Target, an anti-sigma factor from Micromonospora (possibly a single domain of it): MIGTAAVLRDGTPAEPTVLASAPLAAYGSTPPTARGDARVLGSGELHLHVTNLPAVPGYYEVWLINPQNMEMFSVGVLGDGSDVLLPLPPNVDLGQYSVVDVSAEEFDNNTAHSGDSLLRGSLTG

Starting binder, an antibody Fv: VH: EVQLQQSGPELEKPGASVKISCMASGYNEVDDLANWVKQSNGKSLEWIGNIDVLLGSARYNQKFKDKATLTVDKSSSTAYMQLKSLTSEDSAVYYCARDDVVDDEYERMEYWGQGTSVTVSS VL: DIVMTQSPATLSVTPGDRVSLSCRASQSVDDQLHWYQQKSHESPRLLIKYASQTVIPSRFSGSGSGSDFTLSINSVEPEDVGVYYCQNIGSRPYTFGSGTKLEIK

Computed backbone of the complex, before any changes:
């Protein structure tokens, strides 16, 4: 009786657990009004919210960087919206890959980080 | 607090090279962007370029792309600028200047080193 | 390159005066402009960031946007002697103005 009926509430999904989060600040030549917020969810996804990113001729790419040894990988691209959910590799060590970086990339088939960072921040959890 | 310590004065001959260092302390490395500025005759200021201390990627003022090479040693939080093929026009004081991050605000070129005098003799 | 034009080249003032230093960009930099003070034998020091944001609570204030900018000192003191520079920080290369030298009569 108790608990079973209460657990079957319709229309209210469980709130995702946030494992780590990072405020992202404008970097380099990016206008200082540009902002981001990154959250690593218990669902295994990175939620990225951005505002006031400058338009770029190419596209925006999202990276996780290990600041100790400079290893990094692309999490994915940020489309036209202000929010994206990007799947992470399983068992990512967020203590090592602790820097979130959003870059401006060119459509040139070069998959390496351009060096043109727009937003950057450090995960804490 | 951030402190920037530059290497000492240089006296060189025309055609030589010099490498100037800028070591940071008290700085958040992930937000570190090291800028270099030339001051000629105690007055004229020129931006040479900058380097992302985390990624090692550099951007140059086109005027200096064949004169200066920017590098970093992340383990020591030290940025370097090498000037090659020195002439008397390279005689100047060279500054490093680094950005600051305070409570999610990114402040470009807030911290300056003490300057490094380079003199190119005849 | 964006050319930053500062005027006057030299400004001679009496302590207590309110003064204004002008900086004009050859094309719009929006609010992407810094002001620096350089005292004799010192490195430049950031005074005003993004045209109007004071780094140190002080007698200095900045105004303007686009291509015309002003640094104001509301009551000049002898310690304000030095050279004041504006800098474009909106578009590479990040060019500086030629400076305004402030001196006491």
């Amino acid at each position: 009786m108790i608990g079973t009926a209460a657990v079957l509430r319709d229309g209210t999904p469980a709130e995702p657990t946030v494992l780590a989060s990072a405020p992202l600040a404008a970097y380099g030549s990016t206008p200082p009004t540009a902002r981001g917020d990154a959250r690593v969810l218990g669902s295994g996804e990175l939620h990225l919210h951005v505002t006031n990113l400058p338009a770029v001729p190419g596209y925006y790419e999202v990276w996780l960087i290990n600041p100790q040894n400079m290893e990094m990988f692309s999490v994915g691209v940020l489309g036209d919206g202000s929010d994206v959910l990007l799947p992470l590799p399983p068992n990512v060590d967020l203590g090592q890959y602790s820097v979130v970086d959003v870059s401006a990339e060119e459509f040139d088939n070069n998959t390496a980080h351009s060096g043109d960072s727009l937003l950057r921040g450090s995960l804490t959890g | 607090e951030v402190q920037l310590q530059q290497s000492g004065p240089e006296l060189e001959k025309p055609g030589a090279s010099v490498k100037i260092s800028c070591m940071a302390s008290g700085y958040n490395e992930v937000d570190d962007l090291a800028n270099w500025v030339k001051q000629s005759n105690g007055k004229s200021l020129e931006w040479i370029g900058n380097i992302d201390v985390l990624l090692g990627s550099a951007r140059y003022n086109q005027k200096f792309k064949d004169k200066a090479t920017l590098t970093v040693d992340k383990s020591s939080s030290t940025a370097y600028m090498q000037l090659k093929s020195l002439t008397s026009e390279d005689s100047a004081v060279y500054y490093c200047a680094r950005d600051d991050v305070v409570d999610d605000e990114y402040e470009r070129m807030e911290y300056w080193g003490q300057g490094t005098s380079v003199t190119v003799s005849s | 390159d964006i050319v930053m034009t500062q005027s006057p080249a030299t400004l001679s003032v009496t302590p207590g005066d309110r003064v204004s230093l002008s900086c004009r960009a050859s094309q719009s930099v929006d609010d992407q402009l810094h002001w620096y003070q350089q005292k004799s034998h010192e490195s430049p020091r950031l005074l005003i960031k993004y045209a109007s944001q004071t780094v140190i609570p002080s007698r200095f204030s900045g105004s303007g946007s686009g291509s015309d900018f002003t640094l104001s000192i509301n009551s000049v003191e002898p310690e304000d002697v030095g050279v004041y520079y504006c800098q474009n920080i909106g578009s590479r290369p990040y060019t500086f103005g030629s400076g305004t030298k402030l001196e006491i009569k």

The site centres on a target loop carrying Tyr27, Gly28 and Ser29. Nearby are Arg120, a largely nonpolar patch of Ile65, Pro67 and Met70, and another loop bearing His113. In the starting model, VH makes nearly all the contacts.

Binder residues are marked VH or VL and numbered sequentially along each chain; unmarked residues belong to the target. Every structure here, and every gain, loss or tie, is a computational estimate rather than a measurement. Each variant is built on and compared with the current lead, initially the starting design.

## Variant 1: VH 33

Q: Does VH p.Leu33Val weaken predicted binding?

A: Yes, it does. VH Leu33, in CDR-H1, rests against Tyr27 and Gly28. Valine is shorter and branches closer to the backbone, so it may fit this loop less well. The variant cannot be placed confidently on the target, and the lead stays.

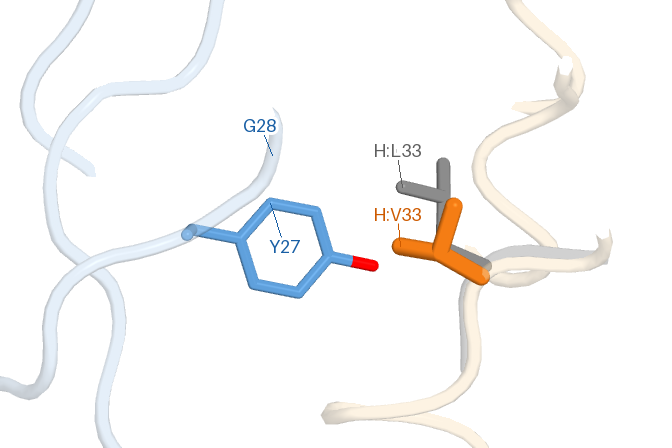
VH p.Leu33Val beside Tyr27 and Gly28, with the old side chain gray, the new one orange and target residues blue. Here and below, any dashes link polar atoms that lie close in one sampled model; the text goes by what most predictions agree on, which may be fewer bonds.

## Variant 2: VH 31, 52 and 106

Q: Plainly, is VH p.Asp31Gln/p.Asp52Phe/p.Tyr106Gln expected to help or harm binding?

A: Harm. VH Asp31 only grazes Tyr27 and Arg120, but VH Asp52 hydrogen-bonds to Tyr27 and forms a salt bridge with Arg120, and phenylalanine can do neither. VH Tyr106 also gives up the ring that lies against Ala26 and Tyr27. No reliable pose emerges, and the blame cannot be divided.

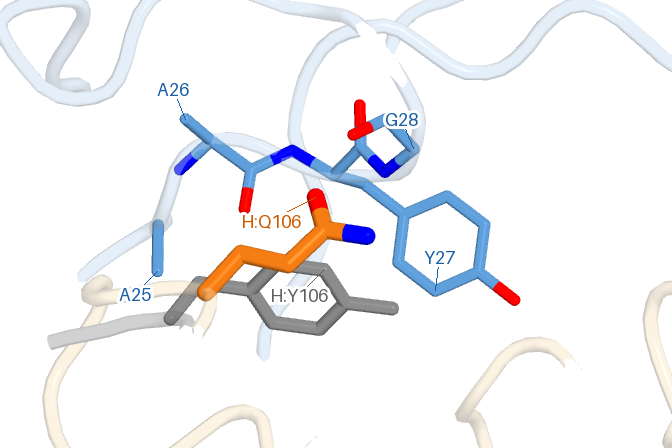
VH p.Tyr106Gln, overlaid on the earlier pose, near Ala26 and Tyr27.

## Variant 3: VH 33, VL 50 and 94

Q: True or false: VH p.Leu33Met with VL p.Tyr50Gly/p.Tyr94Pro would cost the binder some predicted binding.

A: True, binding is lost in the model. A flexible methionine replaces the leucine against Tyr27 and Gly28, glycine removes the VL Tyr50 ring from Pro32, and proline constrains CDR-L3 where VL Tyr94 brushes Ser29. Any of these could matter, and the new arrangement is uncertain.

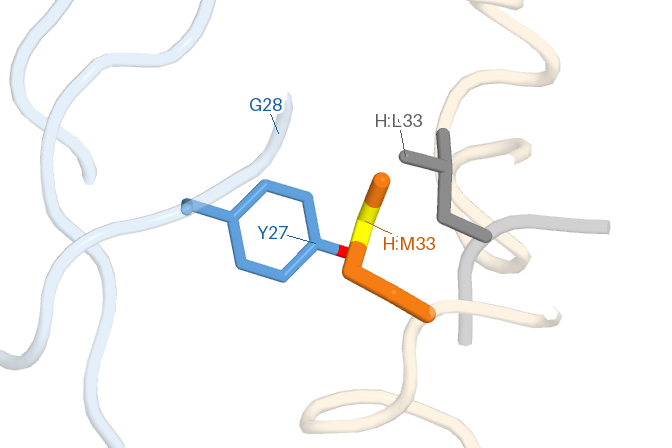
VH p.Leu33Met next to Tyr27 and Gly28.

## Variant 4: VH 55, 57 and 108

Q: Say we engineer in VH p.Leu55His/p.Ser57Asn/p.Arg108Leu. Predicted gain, loss or no real change?

A: Loss. In the lead, VH Leu55 leans on His113, VH Ser57 skims Gly115, and VH Arg108 hydrogen-bonds to the backbone of Gly28, Ser29 and Thr30. A leucine side chain cannot supply those bonds. That is a plausible cause, though the other replacements and an unresolved pose leave it open.

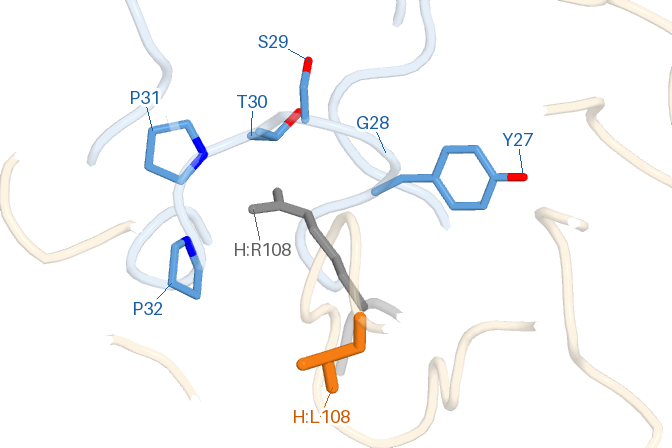
VH p.Arg108Leu, overlaid on the earlier pose, by the loop from Tyr27 to Pro32.

## Variant 5: VH 54 and 104, VL 94

Q: Is VH p.Leu54Gln/p.Asp104Gly with VL p.Tyr94Asn predicted to weaken binding?

A: Yes. VH Leu54, in CDR-H2, nestles among Ile65, Pro67, Met70 and Arg120, a setting that probably suits a polar amide poorly. The variant also removes the VH Asp104 side chain beside Pro23 and the VL Tyr94 ring near Ser29. The model settles on no convincing complex.

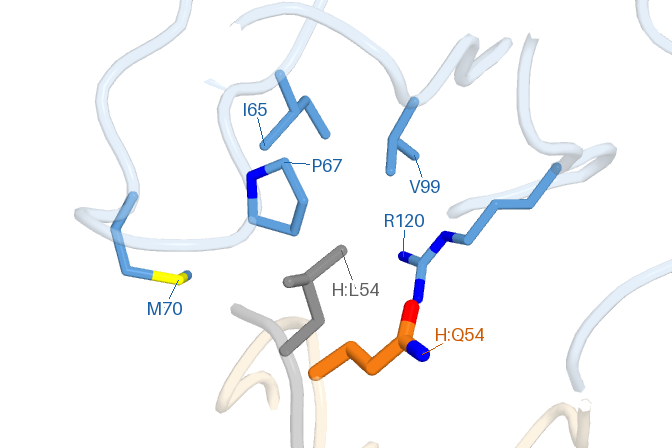
VH p.Leu54Gln, overlaid on the earlier pose, among Ile65, Pro67, Met70 and Arg120.

## Variant 6: VH 32 and 54, VL 94

Q: Does VH p.Asp32Ile/p.Leu54Met with VL p.Tyr94Met help or harm modelled binding?

A: It harms it. Methionine keeps VH 54 nonpolar but changes its shape. VH Asp32 bonds to Tyr27 through the backbone, which a bulky isoleucine might shift, while VL Tyr94 has little contact to lose. With no trustworthy pose, these remain guesses.

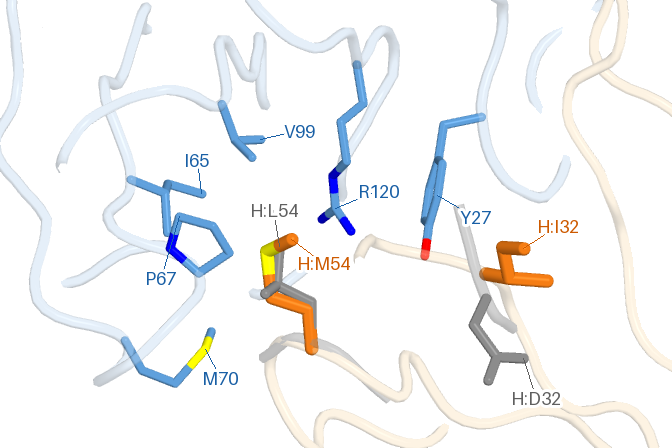
VH p.Asp32Ile/p.Leu54Met with Tyr27, Ile65, Pro67, Met70 and Arg120.

## Variant 7: VH 52

Q: True or false: VH p.Asp52Glu would reduce predicted binding.

A: True. Glutamate keeps the negative charge and adds just one methylene, yet the variant has no dependable placement. VH Asp52 engages Tyr27 and Arg120 together, so the likely lesson is that the carboxylate's reach matters as well as its charge.

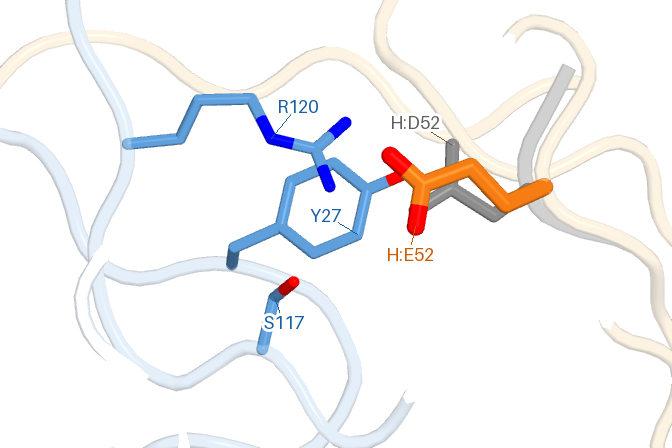
VH p.Asp52Glu, overlaid on the earlier pose, near Tyr27, Ser117 and Arg120.

## Variant 8: VH 54 and 108, VL 94

Q: Suppose we make VH p.Leu54Trp/p.Arg108Gln with VL p.Tyr94Ser. Gain, loss or no real change in computed binding?

A: Loss. Tryptophan may crowd the space VH Leu54 occupies by Ile65 and Pro67. Glutamine is shorter than VH Arg108 and may miss the Gly28 to Thr30 backbone, while serine strips the ring from VL 94. The docking is too uncertain to separate these effects.

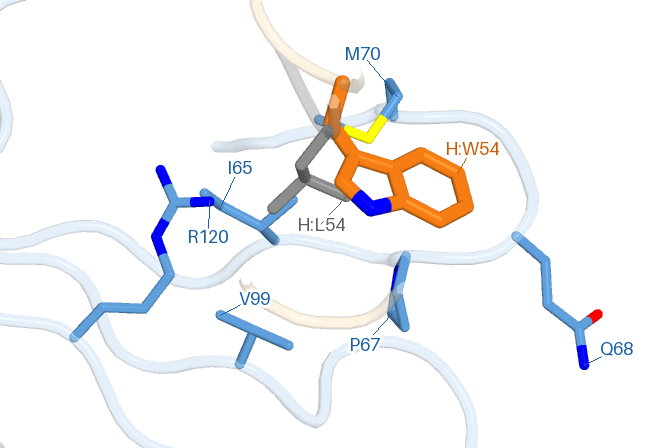
VH p.Leu54Trp among Ile65, Pro67, Met70 and Arg120.

## Variant 9: VH 54, 59 and 108

Q: Does VH p.Leu54Ile/p.Arg59Met/p.Arg108Lys weaken binding in the model?

A: It does. Isoleucine moves the branch point of VH Leu54, and lysine keeps the charge of VH Arg108 without its broad hydrogen-bonding head. Methionine cannot reproduce the bond from VH Arg59 to the Ser114 backbone. No clear pose shows which change matters, and the starting design remains the lead.

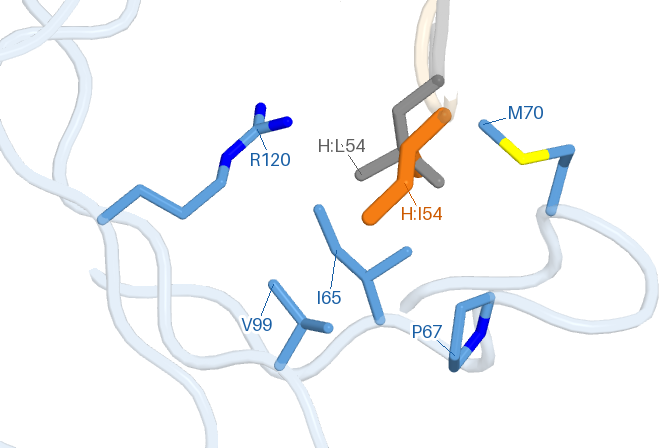
VH p.Leu54Ile beside Ile65, Pro67, Met70 and Arg120.

## Variant 10: VH 31

Q: Tell me plainly: does VH p.Asp31Phe help or harm predicted binding?

A: It helps. Where VH Asp31 only grazed Tyr27 and Arg120, phenylalanine settles against Arg120 and Gly121. An aromatic ring can lie along an arginine and cover the surface a glycine leaves open, which probably explains the gain. VH Val30 also comes against Arg120, although VH Arg108 loses its bond to Ser29. This variant becomes the current lead.

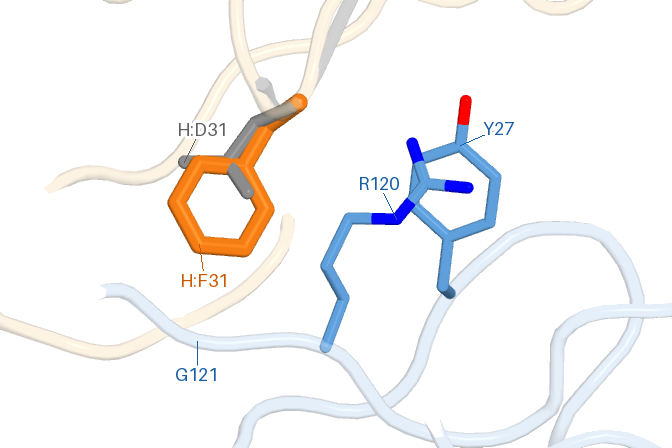
VH p.Asp31Phe with Tyr27, Arg120 and Gly121.

## Variant 11: VH 101 and 109, VL 92

Q: True or false: VH p.Val101Tyr/p.Met109Glu with VL p.Arg92Tyr would cost some predicted binding.

A: False; the computed gain is large. VH Val101, in CDR-H3, made no lasting contact, whereas tyrosine covers Ala25 and Ala26 and hydrogen-bonds to the Ala26 backbone. Small alanines plausibly leave room for a ring. VL Tyr92 rests on Ser29, where arginine only skimmed Ser29 and Asp116. VH 109 has no stable contact before or after.

Meanwhile VH Tyr106 moves from Ala26 and Tyr27 to Pro23, Leu24 and Arg35. No single replacement can claim the credit, and all three join VH Phe31 in the new lead.

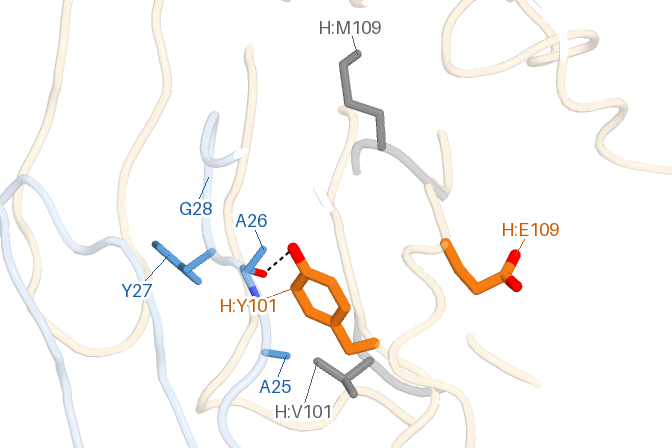
VH p.Val101Tyr/p.Met109Glu with the stretch from Ala25 to Gly28.

## Variant 12: VH 53, 54 and 106

Q: Say we introduce VH p.Val53Leu/p.Leu54Lys/p.Tyr106Val. Expected gain, loss or no real change?

A: A large loss. VH Val53 hardly meets Tyr27, but lysine puts a positive charge where VH Leu54 touches Pro67 and the positive Arg120. Valine is also too small to span Pro23, Leu24, Ala25 and Arg35 as VH Tyr106 does. Repulsion and lost packing are both plausible, but the pose is unresolved.

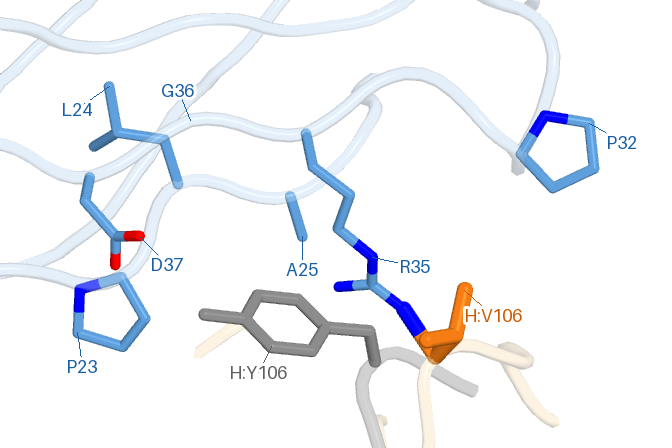
VH p.Tyr106Val near Pro23, Leu24, Ala25 and Arg35.

## Variant 13: VH 52

Q: Would VH p.Asp52Tyr weaken predicted binding?

A: Yes, severely, and no credible pose remains. Tyrosine cannot form the salt bridge with Arg120 and adds bulk beside Tyr27. Taken with the glutamate and phenylalanine variants, this suggests the position needs a side chain that is both short and acidic.

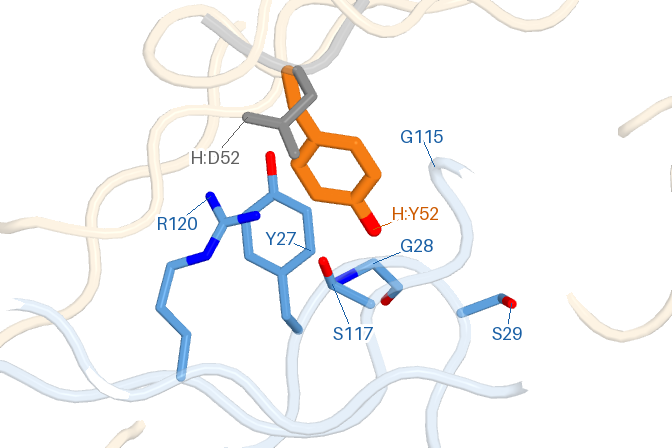
VH p.Asp52Tyr, overlaid on the earlier pose, near Tyr27, Ser117 and Arg120.

## Variant 14: VH 33

Q: On the current lead, does VH p.Leu33Val help or harm computed binding?

A: It harms it greatly. Valine still touches Tyr27, as leucine does, but its neighbours suffer: VH Asp32 loses its backbone bond to Tyr27, VH Phe31 leaves Gly121, and VH Tyr101 no longer packs against Ala26. Leucine's shape apparently helps seat the surrounding loops, which would fit the first variant too.

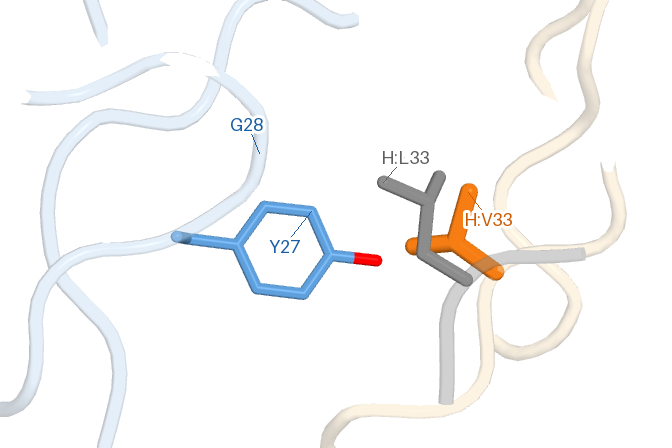
VH p.Leu33Val alongside Tyr27 and Gly28.

## Variant 15: VH 101, VL 31 and 92

Q: True or false: VH p.Tyr101Thr with VL p.Asp31Glu/p.Tyr92Arg would sacrifice some modelled binding.

A: False; predicted binding is about the same, and the lead stays. VH Thr101 gives up the contacts with Ala25 and Ala26, and VL Arg92 leaves Ser29 and just brushes Asp116. VL 31 stays out of steady contact, while VL Gln32 gains a bond to the Ser29 backbone.

The contacts do not readily explain the tie. Both tyrosines from variant 11 are gone, so its gain cannot simply be assigned to them. VH Glu109, still present, might act indirectly, but it is never tested alone.

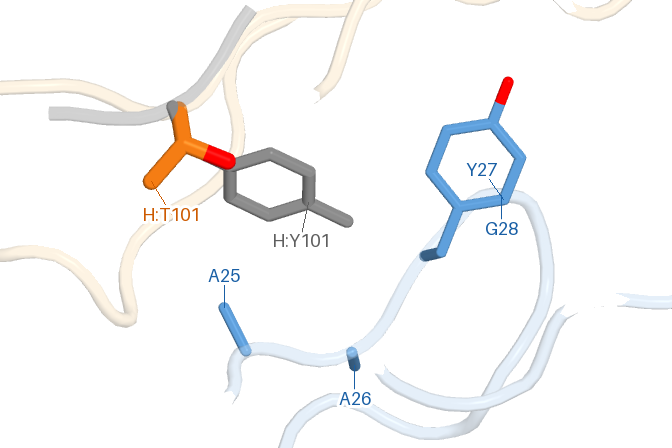
VH p.Tyr101Thr beside Ala25 and Ala26.

## Variant 16: VH 105, 106 and 108

Q: Suppose we build in VH p.Glu105Asp/p.Tyr106Ile/p.Arg108Glu. Predicted gain, loss or no real change?

A: Loss. VH Ile106 keeps Ala25 and Arg35 but misses Pro23 and Leu24. VH Glu108 loses arginine's bond to the Gly28 backbone, as expected if that bond needs a donor. VH Asp105 drops a faint contact with Arg35. CDR-H3 seems to loosen its hold, and the lead is kept.

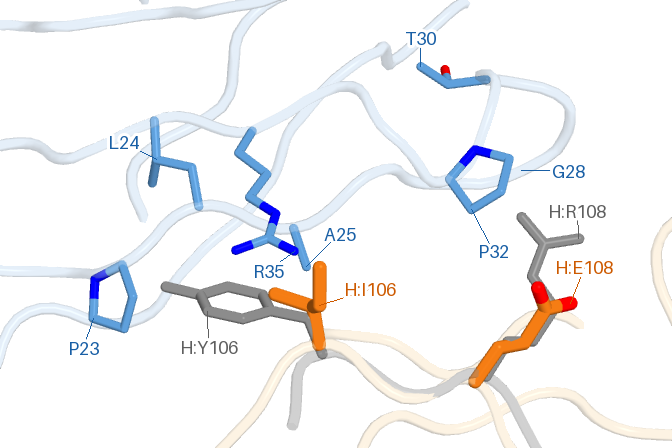
VH p.Tyr106Ile/p.Arg108Glu with Pro23, Leu24, Ala25, Gly28 and Arg35.

## Variant 17: VL 90

Q: Does VL p.Gly90Tyr weaken predicted binding?

A: No, modelled binding looks unaffected. Neither glycine nor tyrosine at this CDR-L3 position makes a lasting contact with the target, so the ring seems tolerated without adding anything. It is not carried forward.

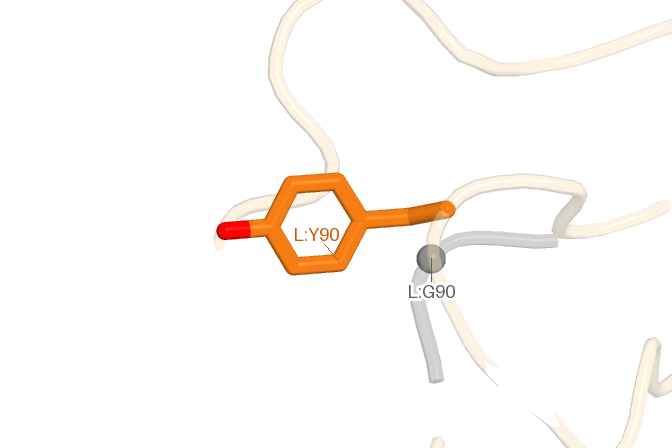
VL p.Gly90Tyr, with no target residue near enough to draw.

## What the target wants

The best design is variant 11, carrying VH p.Asp31Phe/p.Val101Tyr/p.Met109Glu and VL p.Arg92Tyr. It is predicted to bind far better than the start, with moderate confidence in its interface.

Final sequence: VH: EVQLQQSGPELEKPGASVKISCMASGYNEVFDLANWVKQSNGKSLEWIGNIDVLLGSARYNQKFKDKATLTVDKSSSTAYMQLKSLTSEDSAVYYCARDDYVDDEYEREEYWGQGTSVTVSS VL: DIVMTQSPATLSVTPGDRVSLSCRASQSVDDQLHWYQQKSHESPRLLIKYASQTVIPSRFSGSGSGSDFTLSINSVEPEDVGVYYCQNIGSYPYTFGSGTKLEIK

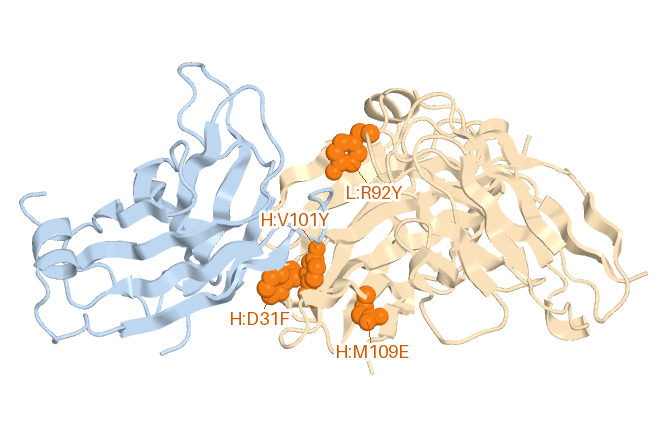
The final complex, with the target pale blue, the binder pale orange and the side chains that differ from the start as orange spheres.

The predictions favor a binder built around Tyr27 and Arg120. The firmest evidence, from single replacements, supports aspartate at VH 52 to engage both, leucine at VH 33 against Tyr27, and an aromatic phenylalanine at VH 31 against Arg120 and Gly121.

Combined replacements more tentatively favor leucine at VH 54 beside Pro67, a broad tyrosine at VH 106 across Pro23 to Ala25 and Arg35, and arginine at VH 108 for the Gly28 backbone. Tyrosines at VH 101 and VL 92 add contacts but appear replaceable, and the role of VH Glu109 is unexplained.

The models argue against lengthening VH 52 or making it aromatic, shortening VH 33, and, less certainly, putting polar or oversized side chains at VH 54 or stripping the ring from VH 106. Against this target, even a replacement that preserves charge or hydrophobicity can cost predicted binding when it changes reach or shape.